Our target was an OsmC family peroxiredoxin from Anaerolineae, or possibly one domain of that protein.

Here is its sequence: MNVSATNTGGYKVALKAGSHDWLCDRPVGEEGSDLGPTPHELLVGSLAACKVITVQMYAQRKGWPLTGVNISFGYQQIKGDSTLEKFDGEIQLLGELTDEQRQRLHEIAAKCPVHRILTNPVEITLTLAAG

And here is the 81-residue minibinder we began with: SEEEDKEELERVDNAFMDFYLRRRQEKLDEVERRREAGGDPEEVEEFRREAYRELAELFLNMLDILDELEEAQEARRRAQQ

Computed backbone of the complex, before any changes:
Amino acid sequence: MNVSATNTGGYKVALKAGSHDWLCDRPVGEEGSDLGPTPHELLVGSLAACKVITVQMYAQRKGWPLTGVNISFGYQQIKGDSTLEKFDGEIQLLGELTDEQRQRLHEIAAKCPVHRILTNPVEITLTLAAG
Amino acid sequence: SEEEDKEELERVDNAFMDFYLRRRQEKLDEVERRREAGGDPEEVEEFRREAYRELAELFLNMLDILDELEEAQEARRRAQQ
């Protein structure tokens, strides 16, 4: 998998993955044009989307009557010994679900692959291209 | 005990997720290799779609196994009461 990012004027960033294109920017108050989500919003959005998809796939496989999933996340800097940001969210499960089904879907949301990636050490390398 | 059962589920869950993420990376790297090698775009896209289908099935099968393990653990605990 390859994701590319390129500046396109101001602080706008064009992103591409396969046949998909999307945009990132900075807010007007940070000298951006606010034409797309910020890098942090893209990061949190990927986590939320992964959880929605995972819950939906699991419920569908079980034949449970899930009719919608809504997730919101905020973030806050954790004070104290760490500079780690905390992604704190809420999940809403729509449908005629039993309490057990609702509890299980809540647990399943934590099993999404992006959650695992973000909660474990990640190796990040960046090389400088010639020229 | 219930705590021992919970620890077992966590170990299995972690092993499954590690396996899933490794397989996902392998399949997506192969898509990129075919694309970089100048493969026919339609054939590369078909390989990509099949890879995602297989990964989704793998992921859901792993969740089914975790469900079955948890059910077996509960059945054993009830039988011991």

The site was mostly helical. One stretch of the target presented T54, M57, Y58, R61 and K62, another presented R104, I108, K111, P113, R116 and I117, and the N-terminus added M1 and N2. So picture nonpolar side chains mixed with plenty of positive charge, facing two helices of the binder.

Every structure and outcome here was predicted by computer, and none was measured in an experiment. At each step, a script introduced mutations into the best design so far, which I'll call the incumbent.

## Step 1: D18A/E32P

D18A/E32P was predicted to leave the binder about as able to bind, so the starting design stayed. On the first helix, D18 gave up a salt bridge to target R116, and E32 lost a glancing contact with target N2. Apparently neither mattered much, and even proline, usually awkward in a helix, was tolerated.

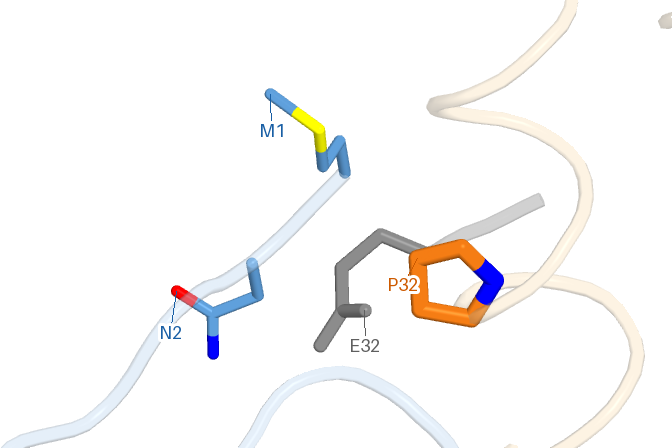
E32P near target M1 and N2, with the old side chain gray, the new one orange and target residues blue. Only one of the repeated predictions is pictured each time, with dashes for its possible hydrogen bonds; a bond that most other predictions lack is treated as absent in the text.

## Step 2: D18Q/E57W/F59D

The prediction for D18Q/E57W/F59D was strongly affinity-reducing, with no reliable placement of the binder. D18 and E57 had formed salt bridges to target R116 and R61, while F59, on the second helix, had rested against target T54 and P113. I suspect a charge was costly on that largely nonpolar patch, but three things changed at once.

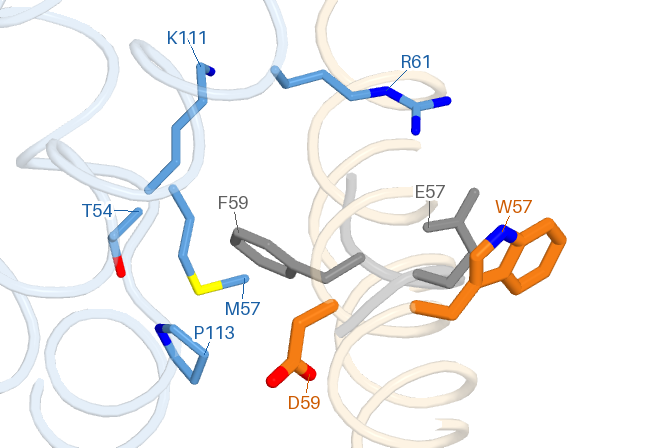
F59D and E57W with target T54, M57, R61, K111 and P113.

## Step 3: E32D/L63F

With E32D/L63F, the binder was predicted to outperform the incumbent, and both mutations were kept. F63, on the second helix, retained leucine's contacts with target Y58, I108 and K111 and also reached T54. D32 hydrogen-bonded to the backbone of target M1, and binder N14 settled against target R116. The larger ring plausibly filled its space better, though either mutation could have helped.

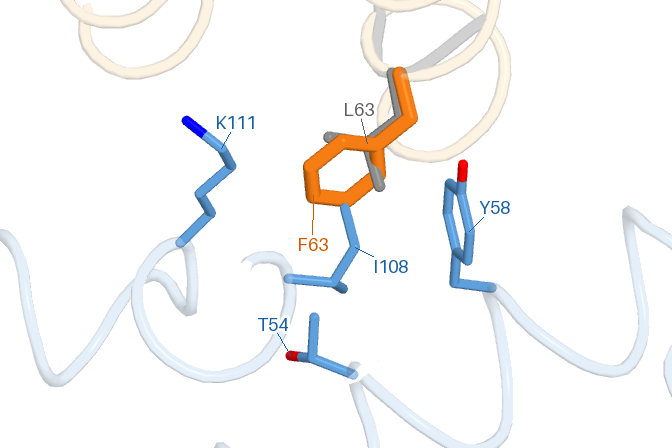
L63F among target T54, Y58, I108 and K111.

## Step 4: A56D/F59L

Against the target, A56D/F59L was modelled as performing better, and it became the incumbent. Where A56 had only grazed target M57, aspartate now packed against it. L59 kept target P113 but let go of T54. Perhaps a smaller nonpolar side chain sat more comfortably one turn from the new F63, although these two mutations were never separated.

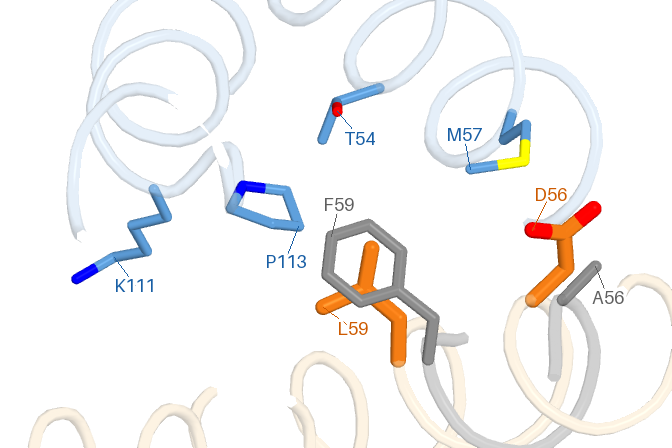
F59L and A56D with target T54, M57, K111 and P113.

## Step 5: N61E/F63Q

N61E/F63Q was expected to leave the binder far less able to bind, and no trustworthy complex emerged. Binder N61 had hydrogen-bonded to target R61, and F63 had nestled among target T54, Y58, I108 and K111. Polar glutamine was probably a poor substitute for that ring, though the glutamate may have contributed.

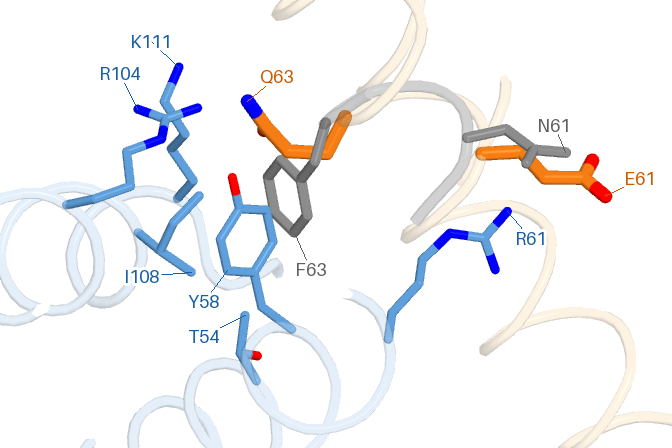
F63Q and N61E with target T54, Y58, R61, I108 and K111.

## Step 6: D18E/R24I/L60M

D18E/R24I/L60M was computed to be roughly affinity-neutral, so the incumbent stayed. Methionine at 60 covered target M57, Y58 and R61, as leucine had, and I24 lost a faint contact with target M1. Target R116 lost its bonds to binder positions 14 and 18 but gained a salt bridge from D13, which may have compensated.

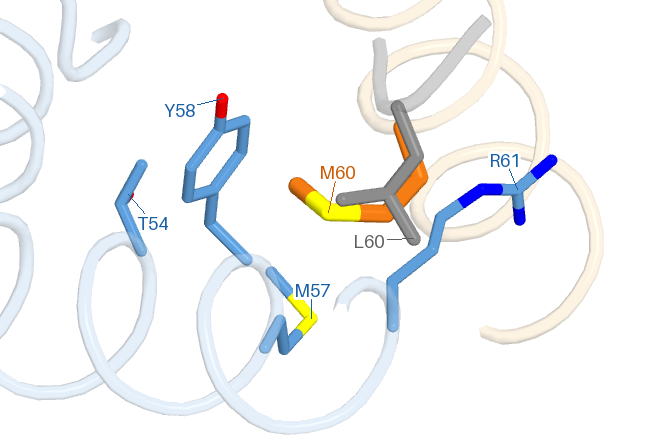
L60M with target T54, M57, Y58 and R61.

## Step 7: D13L/L59A

With D13L/L59A, the binder fell far below the incumbent in the prediction. Leucine at 13 still lay against target K111 but could not form the salt bridge, and alanine at 59 no longer reached target P113. Binder N14 also lost a backbone hydrogen bond to target R116. Either the lost charge pair or the lost packing could have been responsible.

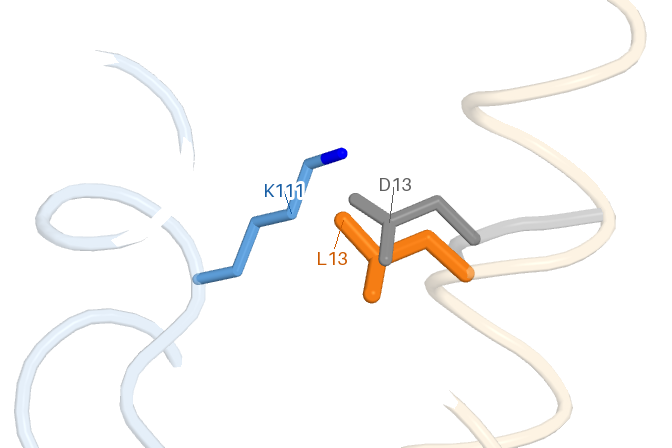
D13L beside target K111.

## Step 8: L60I/F63I

L60I/F63I was modelled as performing far worse than the incumbent. I60 kept leucine's partners, but I63 lost target T54 and I108, and the first helix's contacts with target K111 and R116 shifted. Notice that being nonpolar was not enough. Isoleucine branches close to the backbone, and that shape may have fitted poorly at either position.

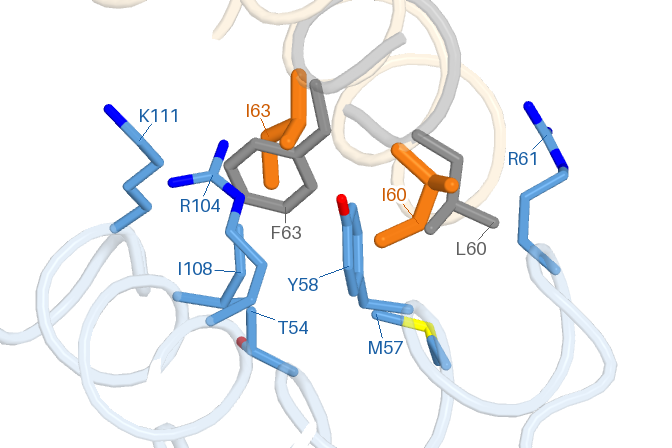
F63I and L60I with target T54, M57, Y58, R61, I108 and K111.

## Step 9: R24F/D32E/E57D

R24F/D32E/E57D was predicted to leave binding much as it was, and it was not adopted. F24 found no lasting partner, E32 lost the hydrogen bond to target M1, and the shorter D57 lost the salt bridge to target R61. Both bonds therefore looked dispensable, at least while those positions stayed acidic.

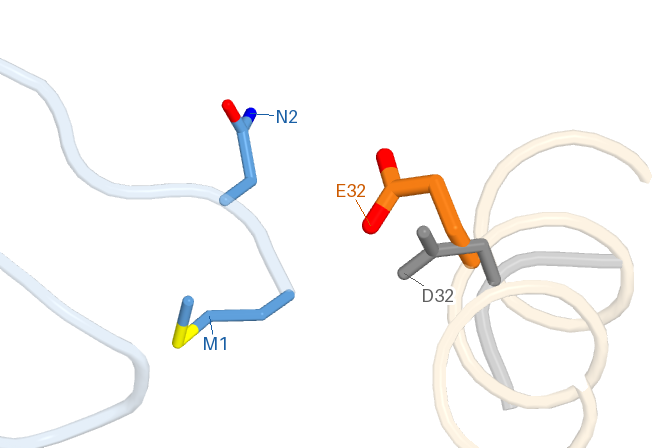
D32E near target M1 and N2.

## Step 10: D32V/L59A/L60K

The computed verdict on D32V/L59A/L60K was strongly affinity-reducing, and the binder's position became uncertain. D32 had bonded to target M1, L59 had covered target P113, and L60 had lain across target M57, Y58 and R61. Shrinking one leucine and putting a charge in place of the other probably undermined the nonpolar centre of the interface.

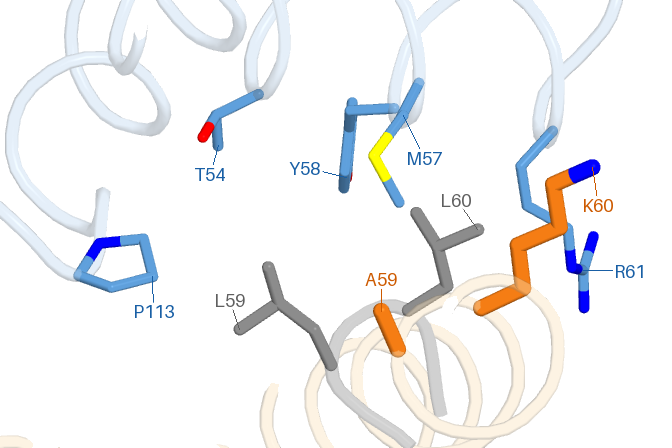
L60K and L59A with target T54, M57, Y58, R61 and P113.

## Step 11: D32M/D64Q

With D32M/D64Q, the binder was expected to underperform the incumbent. D64 had formed salt bridges with both R61 and K62 of the target, whereas neutral glutamine managed only a hydrogen bond to K62. M32 traded the bond to target M1 for packing against N2. Removing acids plausibly suited this basic site poorly.

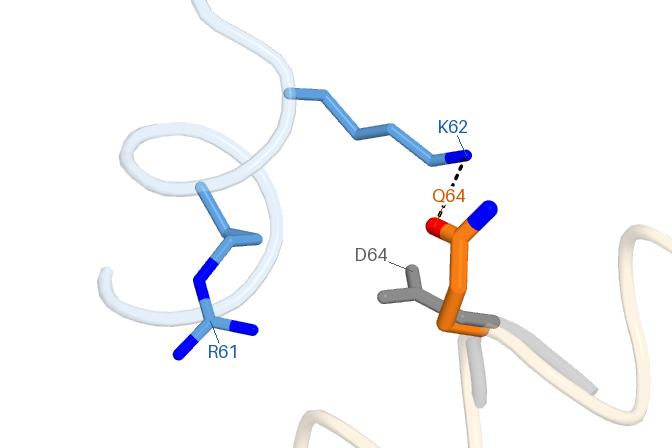
D64Q beside target R61 and K62.

## Step 12: D32K/E57L

D32K/E57L performed worse than the incumbent in the prediction. K32 lost touch with target M1, and L57 merely brushed target R61, its former salt-bridge partner. Remember that step 9 lost the same bonds without penalty, so the contacts alone don't explain this. The shift toward positive charge may have mattered.

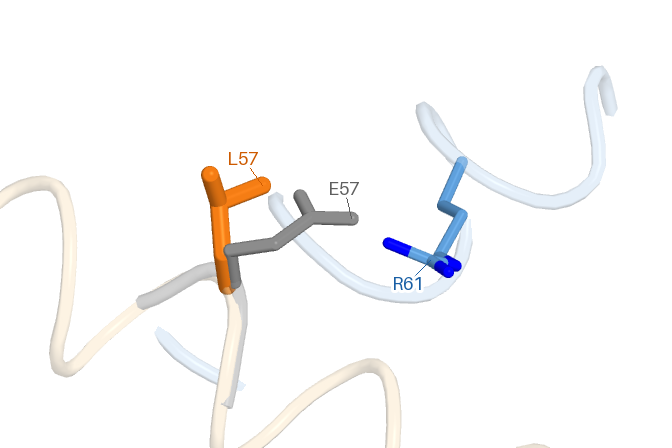
E57L beside target R61.

## Step 13: M17V/D56Y/N61L

M17V/D56Y/N61L was predicted to leave the binder much less able to bind, with no dependable bound arrangement. M17 had reached from the first helix to target P113 and R116, D56 had met target M57, and N61 had hydrogen-bonded to target R61. Valine's short reach, tyrosine's bulk and leucine's lack of a polar group were all possible causes.

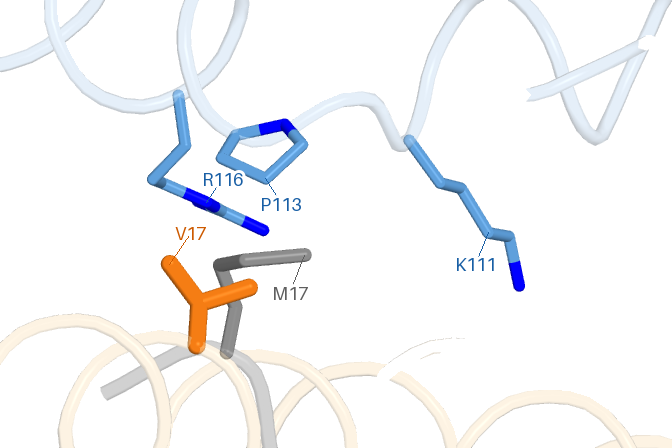
M17V with target K111, P113 and R116.

## Step 14: L28I/D32R

L28I/D32R came out of the computation as affinity-reducing. Both positions faced the target's N-terminus, where L28 had packed against M1 and D32 had bonded to its backbone. Their replacements only skimmed target N2 and M1, respectively. A looser hold there, or the reversed charge, could account for the decline.

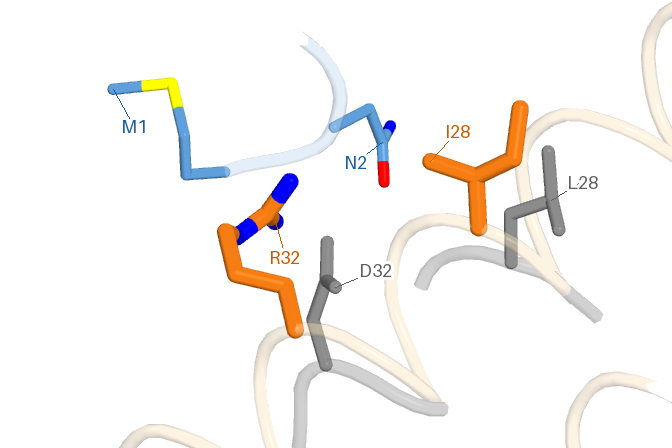
L28I and D32R near target M1 and N2.

## Step 15: R24V/D67T

With R24V/D67T, the modelled binder underperformed the incumbent by a wide margin. D67, on the second helix, had hydrogen-bonded to target Y58 and formed salt bridges with target K62 and R104. Threonine simply leaned on R104. Binder E70 also came close to the like-charged target E107, and bonds to target R116 rearranged. Since R24 had hardly touched the target and had tolerated other replacements, D67T seemed the likelier cause.

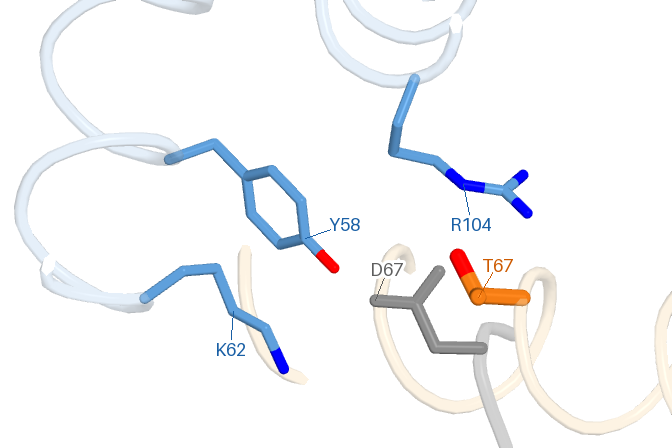
D67T with target Y58, K62 and R104.

## Step 16: D56S/E57I/D67E

D56S/E57I/D67E was computed to perform far worse than the incumbent. E67 kept the bonds to target Y58 and K62, but the salt bridge to R104 gave way to packing. S56 and I57 scarcely met target M57 and R61. The longer acid may have fitted less well, though two neighbouring acids disappeared in the same step.

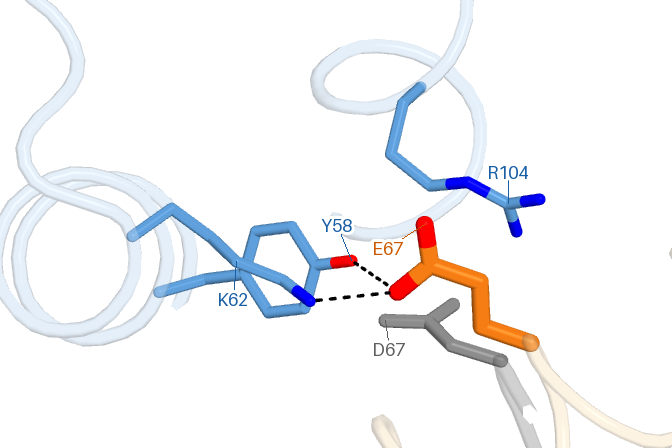
D67E with target Y58, K62 and R104.

## Step 17: L28F/L59A/F63G

L28F/L59A/F63G was expected to leave the binder far less able to bind, and it could not be placed with confidence. L28 had contacted target M1, L59 target P113, and F63 the patch around target Y58 and I108. Alanine and glycine presumably removed much of that packing, and glycine also tends to destabilize helices.

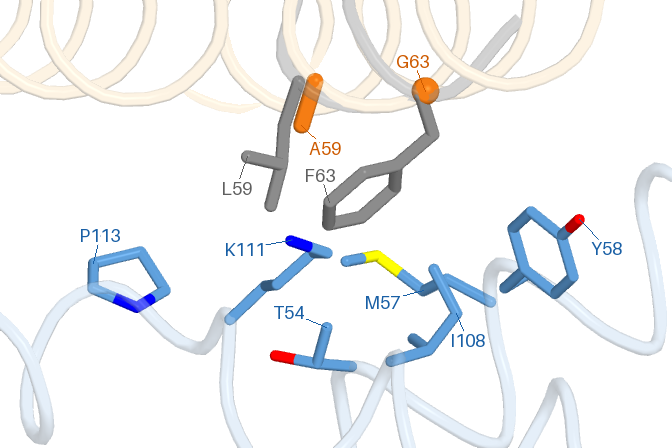
F63G and L59A, laid onto the earlier design's pose, with target T54, M57, Y58, I108, K111 and P113.

## Step 18: D13E/R24F/L28T

The prediction for D13E/R24F/L28T was affinity-enhancing, and all three mutations were carried forward. E13 preserved the packing and salt bridge with target K111. T28 still packed against target M1 but added hydrogen bonds to its backbone, including one from backbone to backbone. F24, which had found no partner in step 9, now rested on M1 too. Positions 24 and 28 may have cooperated, though E13 could also have helped.

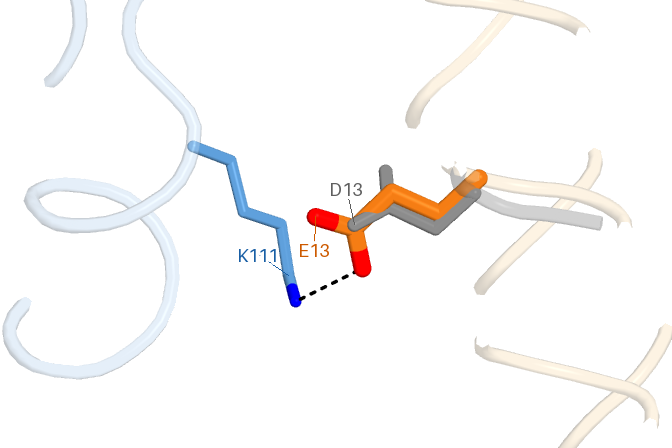
D13E beside target K111.

## Step 19: D29N/E30A/D32E

With D29N/E30A/D32E, the binder was predicted to perform like the incumbent, which stayed. Position 29 still only grazed target M1, and position 30 had no lasting contact either way. E32 lost the hydrogen bond to target M1 but packed against M1 and N2, again suggesting that either acid would serve.

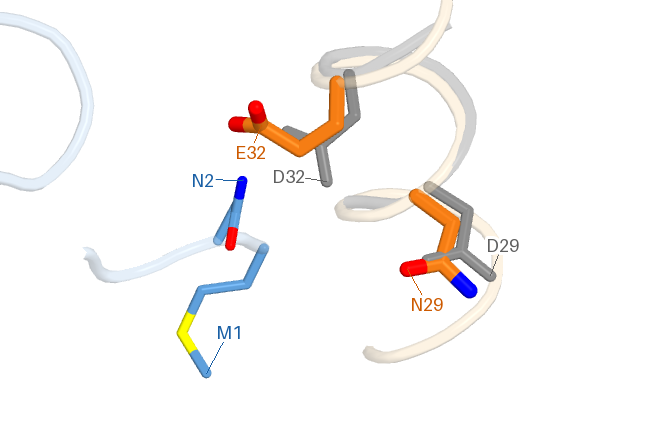
D32E and D29N near target M1 and N2.

## What the predictions favored

The best design came from step 18 and was predicted to bind far better than the start. Altogether, it carried D13E/R24F/L28T/E32D/A56D/F59L/L63F, and its interface was modelled with confidence.

Here is its sequence: SEEEDKEELERVENAFMDFYLRRFQEKTDEVDRRREAGGDPEEVEEFRREAYRELDELLLNMFDILDELEEAQEARRRAQQ

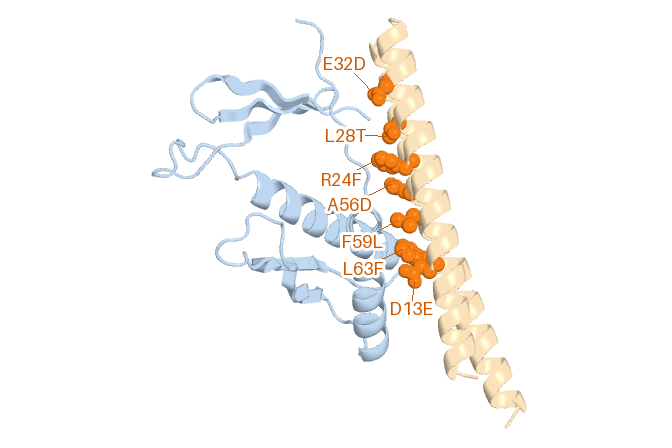
The whole final complex, with the target pale blue, the binder pale orange and side chains that differ from the start as orange spheres.

So what did this target want? Mutations always came in groups, so these lessons are inferences. On the binder's second helix, the predictions favored a nonpolar centre: leucine at 59 against target P113, leucine or methionine at 60 against target M57 and R61, and phenylalanine at 63 among target T54, Y58, I108 and K111. Beside it, they favored aspartates at 64 and 67, pairing with target R61, K62 and R104. The best design also kept D56, E57 and N61 facing target M57 and R61.

On the first helix, they favored an acid at 13 for target K111, methionine at 17 for target P113 and R116, and F24, T28 and an acid at 32 around target M1. The salt bridge from binder position 18 appeared optional.

They argued against tiny or polar side chains in the nonpolar centre, against isoleucines at 60 and 63 together, against positive charge at 32, and against removing the acids at 64 and 67 that faced the target's basic cluster.